Substitutions in a nanobody against ribose-5-phosphate isomerase B

The target was bacterial ribose-5-phosphate isomerase B: MKIAIGNDHAGTDYKLAIVGLLKSMSIEITNYGTDTIDSVDYADFVHPVATDVHNDDVDFGIIICGSGNGASMTANKHQKVRCALCWTKEIVQLSREHNDANILSIPARFVSLPQALEMVKTFLDTPFEGGRHERRIEKIPCS

The starting nanobody, numbered sequentially along its chain, was: DVQLVESGGGLVQPGGSLRLSCAASESISRFVYMAWYRQGPGEQRELVAVIRRTGPTRYADSVKGRFTISRDNAKNMVYLLMSNLRPEDTAVYYCNRGPFAPWGQGTQVTVSS

Here is the predicted structure of the unmutated complex.
């Protein structure tokens, strides 16, 4: 399994903990940063993740920002990306089961770190249901 | 929970071939990828081959050109065709759908003269 991960300064501590979890599972990670608490522009760290997912270079992306809204909007500009902004385990499950989400967006200011780690595990372990959901997700891209 | 059952292992001579099978209890098109792993005596489990739902395959350097992963979505089967087998390919082989998914019993492959 290969994962691209990126964050703004609000997400650095969460990203580091998530990277630790994924490395303990021998998951290959491309970390686009940021790795400090210095203020940055979220799009600079989200576009590389979304590009890797769009190009089928990784299996999933994970992005972590304060509210997650700007990061999610940025990721969803990429045609093959289905980014889900999630704040509960149940929303993560549905984003996978119903929507075949390929990027998880974590709002670091609105979820605890243990909850974020549980959401990552759920995201990576929950299969897509297929069936009627396949037709629906095929309508998401603009062209 | 999806169950994965490995089969097709056995004793084979160096240079021989085997095809391993992985039978899934549910549709494999639900998973982003399927993979084969192996674990030799006293070794850690290592990734051997990956097939993504979108089609691309990847291989460990030690098996490139000798092993081929494939799948049959209609039968819910994943295969590992192993050619030109070497003694160092001796291991228990496992298929899996993700790092958090449970492991099956695996299938033993033994390459010896």
């Amino acid at each position: 399994m290969k994962i691209a991960i990126g964050n703004d300064h609000a997400g650095t501590d969460y990203k580091l903990a998530i990277v630790g979890l994924l490395k303990s599972m021998s998951i290959e990670i491309t970390n686009y940063g940021t790795d400090t608490i210095d203020s940055v522009d979220y799009a600079d760290f989200v576009h590389p993740v979304a590009t890797d997912v769009h190009n089928d270079d990784v299996d999933f992306g994970i992005i972590i920002c304060g509210s997650g809204n700007g990061a999610s909007m940025t990721a969803n500009k990429h045609q093959k990306v289905r980014c889900a902004l999630c704040w509960t385990k149940e929303i993560v499950q549905l984003s996978r089961e119903h929507n075949d989400a390929n990027i998880l967006s974590i709002p670091a200011r609105f979820v605890s770190l243990p909850q974020a780690l549980e959401m990552v595990k759920t995201f990576l372990d929950t299969p897509f249901e297929g069936g009627r959901h396949e037709r629906r997700i095929e309508k998401i891209p603009c062209s | 929970d999806v169950q994965l059952v490995e089969s097709g292992g056995g004793l084979v001579q160096p240079g021989g071939s085997l095809r391993l099978s992985c039978a899934a209890s549910e549709s494999i098109s639900r998973f982003v990828y399927m993979a084969w792993y192996r674990q030799g005596p006293g070794e850690q489990r290592e990734l051997v081959a990956v097939i993504r739902r979108t089609g691309p395959t990847r291989y460990a350097d030690s098996v490139k050109g000798r092993f081929t992963i494939s799948r049959d979505n209609a039968k819910n089967m994943v295969y590992l065709l192993m050619s030109n087998l070497r003694p160092e390919d001796t291991a228990v082989y496992y298929c899996n759908r993700g790092p958090f998914a449970p492991w099956g019993q695996g299938t033993q492959v033994t390459v010896s003269s």

All structures and binding changes described here were predicted by computation, and none was observed in an experiment.

The first mutant changed the binder's Phe31 to Leu, in CDR1, and was predicted to bind the target worse than the starting sequence. Phe31 had rested against Pro127 in a target loop, whereas the mutant could not be placed reliably on the target. Aromatic rings stack well on proline, and branched leucine may have been a poor replacement for that flat face. The starting design remained the parent sequence.

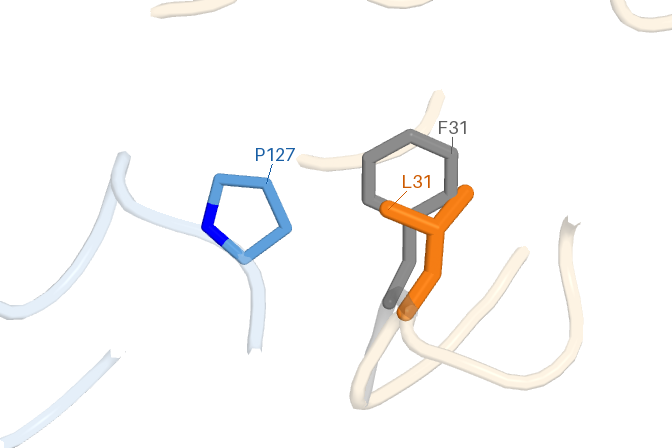
Phe31 to Leu beside target Pro127, with the old side chain in gray, the new one in orange and target residues in blue. Here and below, any dashes link polar atoms that lie close in one sampled model; the text counts only contacts that most of the models share.

Val32 to Leu in CDR1 and Arg58 to Asn in CDR2 came together, and their predicted effect on affinity was detrimental. Val32 had fitted against the target's Asp59 and Phe60, while Arg58 had lain against its Lys2 despite their like charges. The mutant had no dependable binding geometry. Leucine may have crowded its site, or asparagine may have lacked the necessary reach, but the pair could not be separated. Neither was kept.

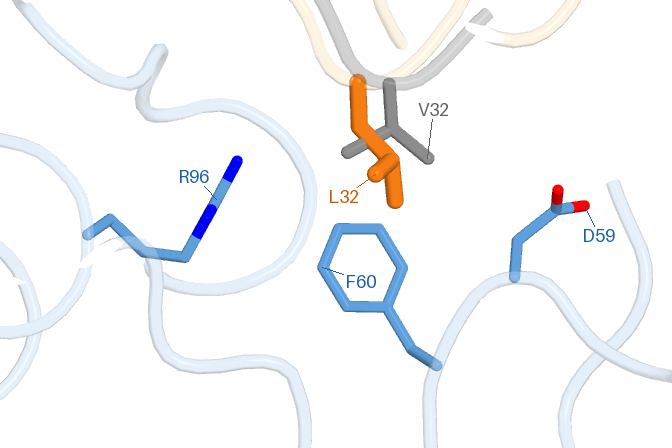
Val32 to Leu, with target Asp59, Phe60 and Arg96.

The next mutant combined Tyr33 to Glu in CDR1 with Arg58 to Tyr. Relative to the parent sequence, its computed affinity was lowered. Tyr33 had contacted target Met1, and again the model found no convincing arrangement of the complex. Adding a negative charge and removing a positive one near the target's aspartates could have been unfavorable, though either substitution might have been responsible. Both were dropped.

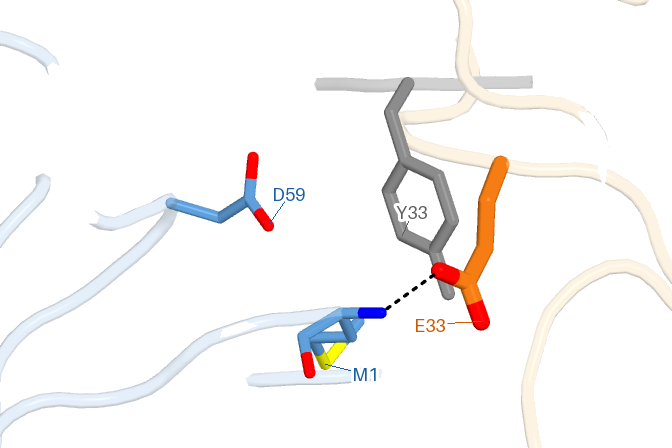
Tyr33 to Glu, with target Met1 and Asp59.

When Pro56 to Arg was applied in CDR2, binding was expected to strengthen. The proline had only grazed the target's Asp56. Arginine lay against that residue, hydrogen-bonded to the backbone of target Asn55 and Asp56, and formed a salt bridge with target Asp57. A long, positive hydrogen-bond donor appeared to suit this acidic loop, to which proline could offer neither charge nor a donor. This mutant became the parent sequence.

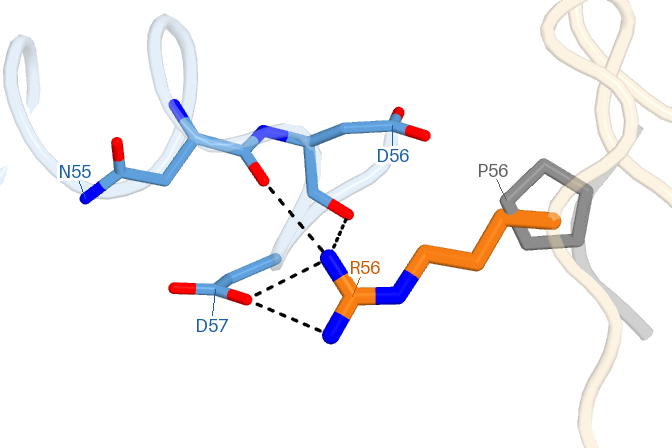
Pro56 to Arg, with target Asn55, Asp56 and Asp57.

The interaction made by the Phe31 to Tyr mutant kept about the same predicted strength as that of the parent sequence. Tyrosine met target Pro127 just as phenylalanine had, and its hydroxyl added no evident contact. Taken with the leucine result, this suggested that the aromatic ring was what mattered. The parent sequence was unchanged.

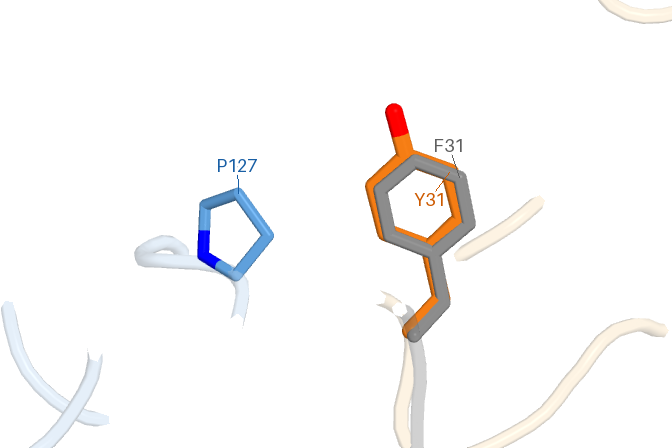
Phe31 to Tyr, with target Pro127.

Modelling of Arg52 to Lys, in CDR2, placed it far above the parent sequence. Arginine had formed salt bridges with target Asp56 and Asp59, hydrogen-bonded to the backbone of Asp56, and leaned on Asp56 and Val58. Lysine preserved the salt bridges and the hydrogen bond, and exchanged the packing against Val58 for a hydrogen bond to its backbone. Its compact charged tip may have fitted the loop better than a broad guanidinium group, although the contacts changed little for so large a gain. Lys52 was carried forward.

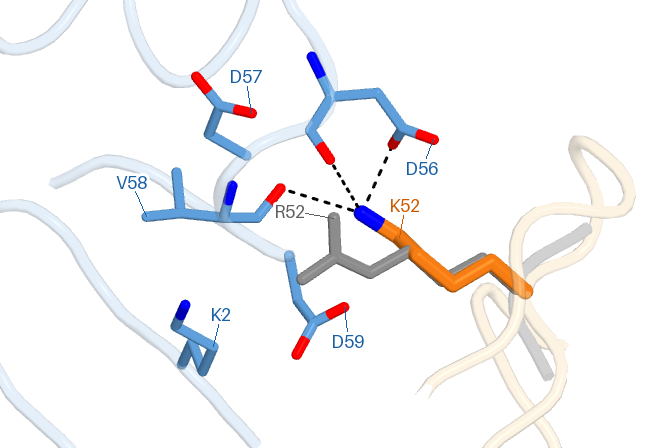
Arg52 to Lys, with target Lys2, Asp56, Asp57, Val58 and Asp59.

Thr54 to Ser, also in CDR2, was predicted to leave the nanobody binding essentially no differently. Threonine had both hydrogen-bonded to target Asp56 and nestled against it, while serine kept only the hydrogen bond. The hydroxyl therefore seemed to be the useful part and the methyl group dispensable. The parent sequence retained Thr54.

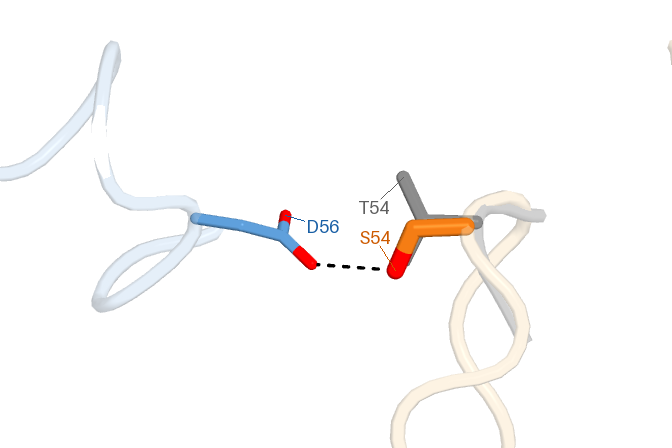
Thr54 to Ser, with target Asp56.

For Arg30 to Ser in CDR1 together with Arg97 to Leu in CDR3, the computed effect on affinity was severely detrimental. Arg30 had lain along target Pro127 and Phe128 and hydrogen-bonded to the backbone of Phe128, partly through its own backbone. Arg97 had held target Asp125 through a salt bridge and a hydrogen bond to that residue's backbone. No trustworthy complex emerged for the mutant. Serine is short and leucine cannot pair with a carboxylate, so either could have removed an anchor. Both were discarded.

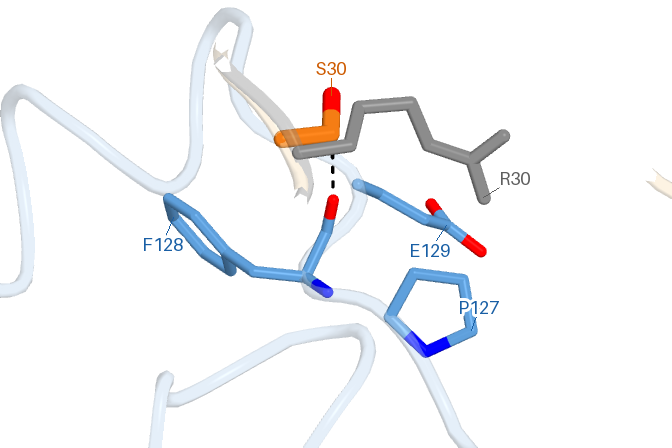
Arg30 to Ser, with target Pro127, Phe128 and Glu129.

The following mutant carried Thr54 to His, and its modelled affinity was lower than that of the parent sequence. The hydrogen bond and packing with target Asp56 disappeared, and histidine found no lasting partner. Since serine had been tolerated, this position seemed to need a small hydroxyl-bearing side chain, which the bulkier imidazole could not imitate. Threonine stayed.

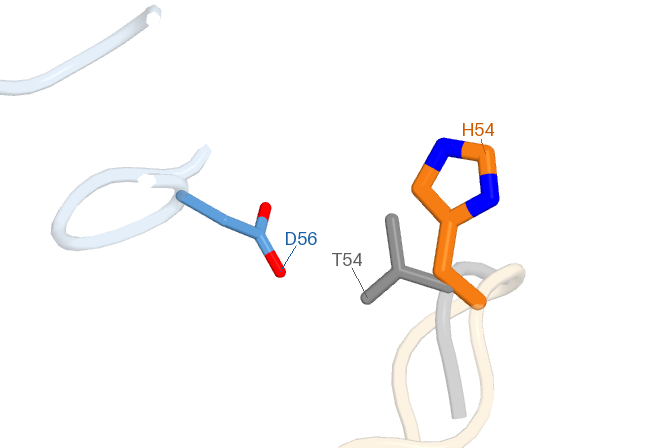
Thr54 to His, with target Asp56.

When Phe31 to Tyr was combined with Phe100 to Leu in CDR3, the interaction was predicted to strengthen. Tyr31 again rested on target Pro127. The binder's Phe100 had touched Met25, Lys121, Leu124 and Asp125 on the target, and leucine kept all but Leu124. Because Tyr31 alone had been neutral in an earlier parent sequence, Leu100 was the likelier source of the gain. It may have sat more comfortably against these helices, though the contacts did not show why. Both substitutions entered the parent sequence.

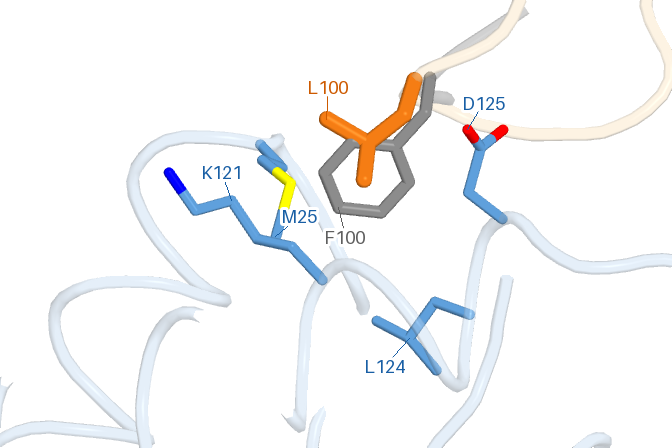
Phe100 to Leu, with target Met25, Lys121, Leu124 and Asp125.

The interaction made by the Ser29 to Thr mutant gained predicted strength over the parent sequence. Neither residue at this CDR1 position touched the target consistently, so the contacts did not explain the result. A beta-branched side chain might have steadied the loop next to the binder's Arg30, but that was conjecture. Thr29 was carried forward.

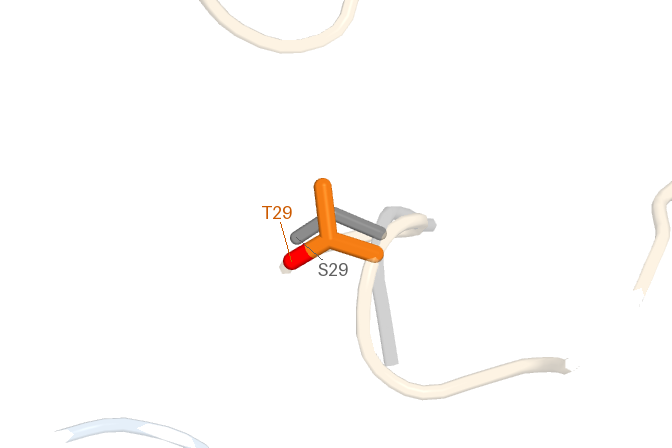
Ser29 to Thr, with no target residue close enough to be drawn.

Arg53 to Gln in CDR2, paired with Pro99 to Ser in CDR3, ranked far below the parent sequence in predicted binding. Arg53 had formed a salt bridge with target Asp100 while lying near the like-charged target Arg82, and Pro99 had sat against target Met1 and Ile27. The mutant's position on the target was left uncertain. Glutamine would relieve the repulsion but forfeit the salt bridge, and serine would give up a rigid, nonpolar ring. Their separate costs were unknown, and neither was kept.

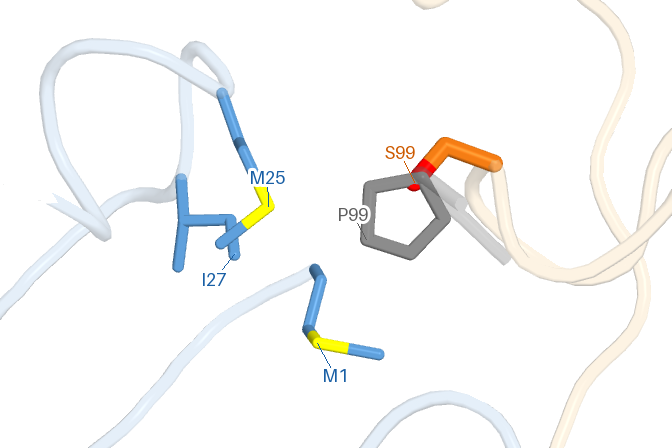
Pro99 to Ser, with the mutant laid onto the earlier design's pose beside target Met1, Met25 and Ile27.

Arg30 to Asn together with Lys52 to Arg was predicted to make the nanobody bind much worse. Asn30 still touched target Phe128 but lost Pro127 and the hydrogen bonds to the Phe128 backbone. Arg52 kept the salt bridges with target Asp56 and Asp59, but its backbone hydrogen bonding shifted from Val58 to Asp57. The binder's Arg58 also switched its salt bridge from target Asp59 to Glu28. The earlier comparison of lysine and arginine implicated position 52, and the losses at position 30 may have added to the cost. The parent sequence stood.

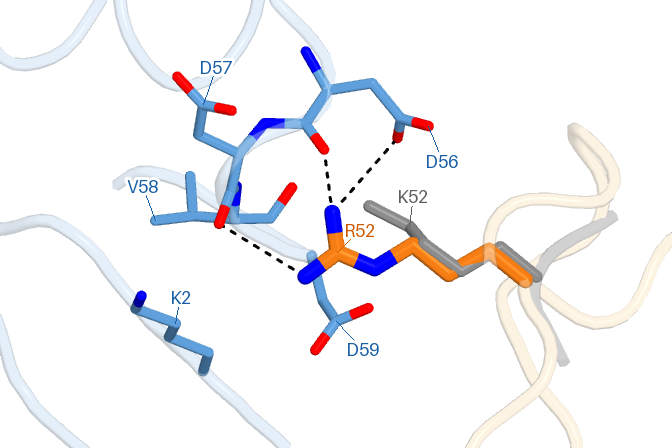
Lys52 to Arg, with target Lys2, Asp56, Asp57, Val58 and Asp59.

The expected effect of Tyr33 to Ala with Arg56 to Pro was strongly detrimental. Tyr33 had by then been contacting target Met1 and Asp59, whereas alanine only brushed Asp59. Proline gave up the salt bridge with target Asp57 and the hydrogen bonds to the target backbone. The binder's Val32 and Thr54 also lost their packing against target Asp59 and Asp56, respectively. Undoing the favorable Arg56 substitution probably accounted for part of the decline, and alanine's share was not isolated. Neither was retained.

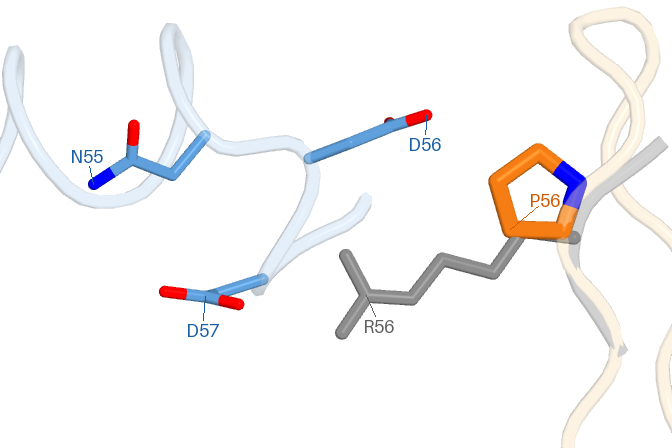
Arg56 to Pro, with target Asn55, Asp56 and Asp57.

With Arg30 to Asp alone, computed affinity was lowered relative to the parent sequence. Aspartate still touched target Phe128, but lost Pro127 and the hydrogen bonds, and brought a negative charge near target Glu134. Elsewhere, the binder's Arg97 gained contact with Pro127 while its Val32 left target Asp59. Repulsion may have contributed, but neutral asparagine had lost the same contacts at position 30, suggesting that arginine's length mattered too. Arg30 stayed.

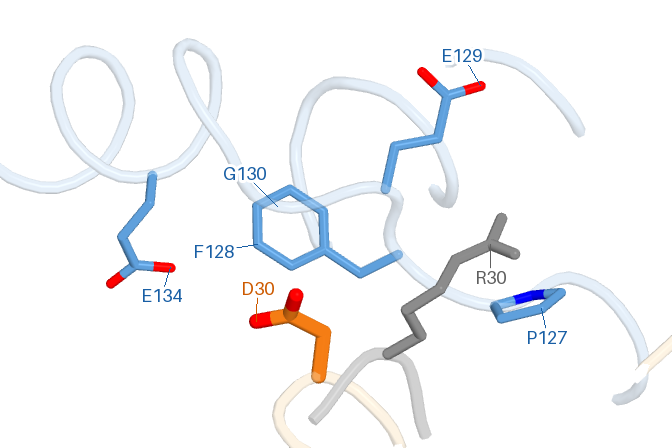
Arg30 to Asp, with target Pro127, Phe128, Glu129, Gly130 and Glu134.

When Tyr33 to Leu was applied, binding was expected to persist about unchanged. Leucine reached target Met1 and Asp59 as tyrosine had, although the binder's Val32 lost its contact with Asp59. Nonpolar bulk thus seemed sufficient here without an aromatic ring, consistent with the poorer paired mutants containing Ala33 or Glu33. The parent sequence kept its tyrosine.

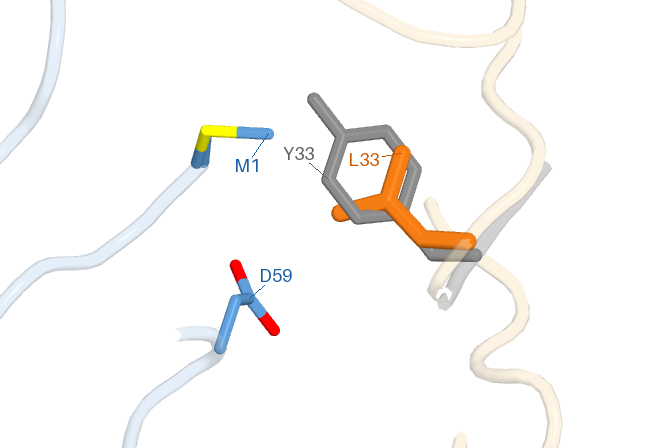
Tyr33 to Leu, with target Met1 and Asp59.

The best design overall carried Ser29 to Thr, Phe31 to Tyr, Arg52 to Lys, Pro56 to Arg and Phe100 to Leu. It was predicted to bind far better than the starting nanobody, and its interface was modelled with confidence.

Its sequence was: DVQLVESGGGLVQPGGSLRLSCAASESITRYVYMAWYRQGPGEQRELVAVIKRTGRTRYADSVKGRFTISRDNAKNMVYLLMSNLRPEDTAVYYCNRGPLAPWGQGTQVTVSS

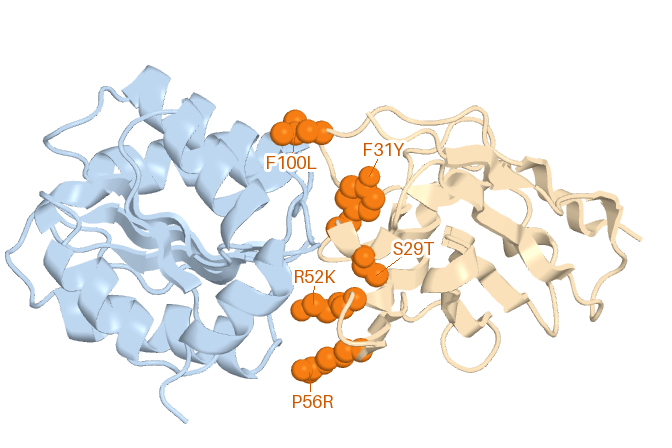
The final complex, with the target in pale blue, the binder in pale orange and the side chains that differ from the start as orange spheres.

The predictions favored a binder that met the target's acidic Asp56 to Asp59 loop with positive charge and hydrogen-bond donors from CDR2: lysine rather than arginine at 52, arginine rather than proline at 56, and a small hydroxyl side chain at 54. In CDR1 they favored a long arginine at 30 against target Pro127 and Phe128, an aromatic ring at 31, and tyrosine or leucine at 33 against target Met1. Threonine at 29 was preferred for no visible reason, and leucine at 100 probably suited the target's helices better than phenylalanine.

The binder's Val32, Arg53, Arg58, Arg97 and Pro99 also carried the interface. They were changed only in pairs, all predicted to bind worse, so the case for keeping each was less direct. The clearest things to avoid, according to the predictions, were aspartate at 30, leucine at 31, histidine at 54, and combinations that removed the arginines facing the target's aspartates.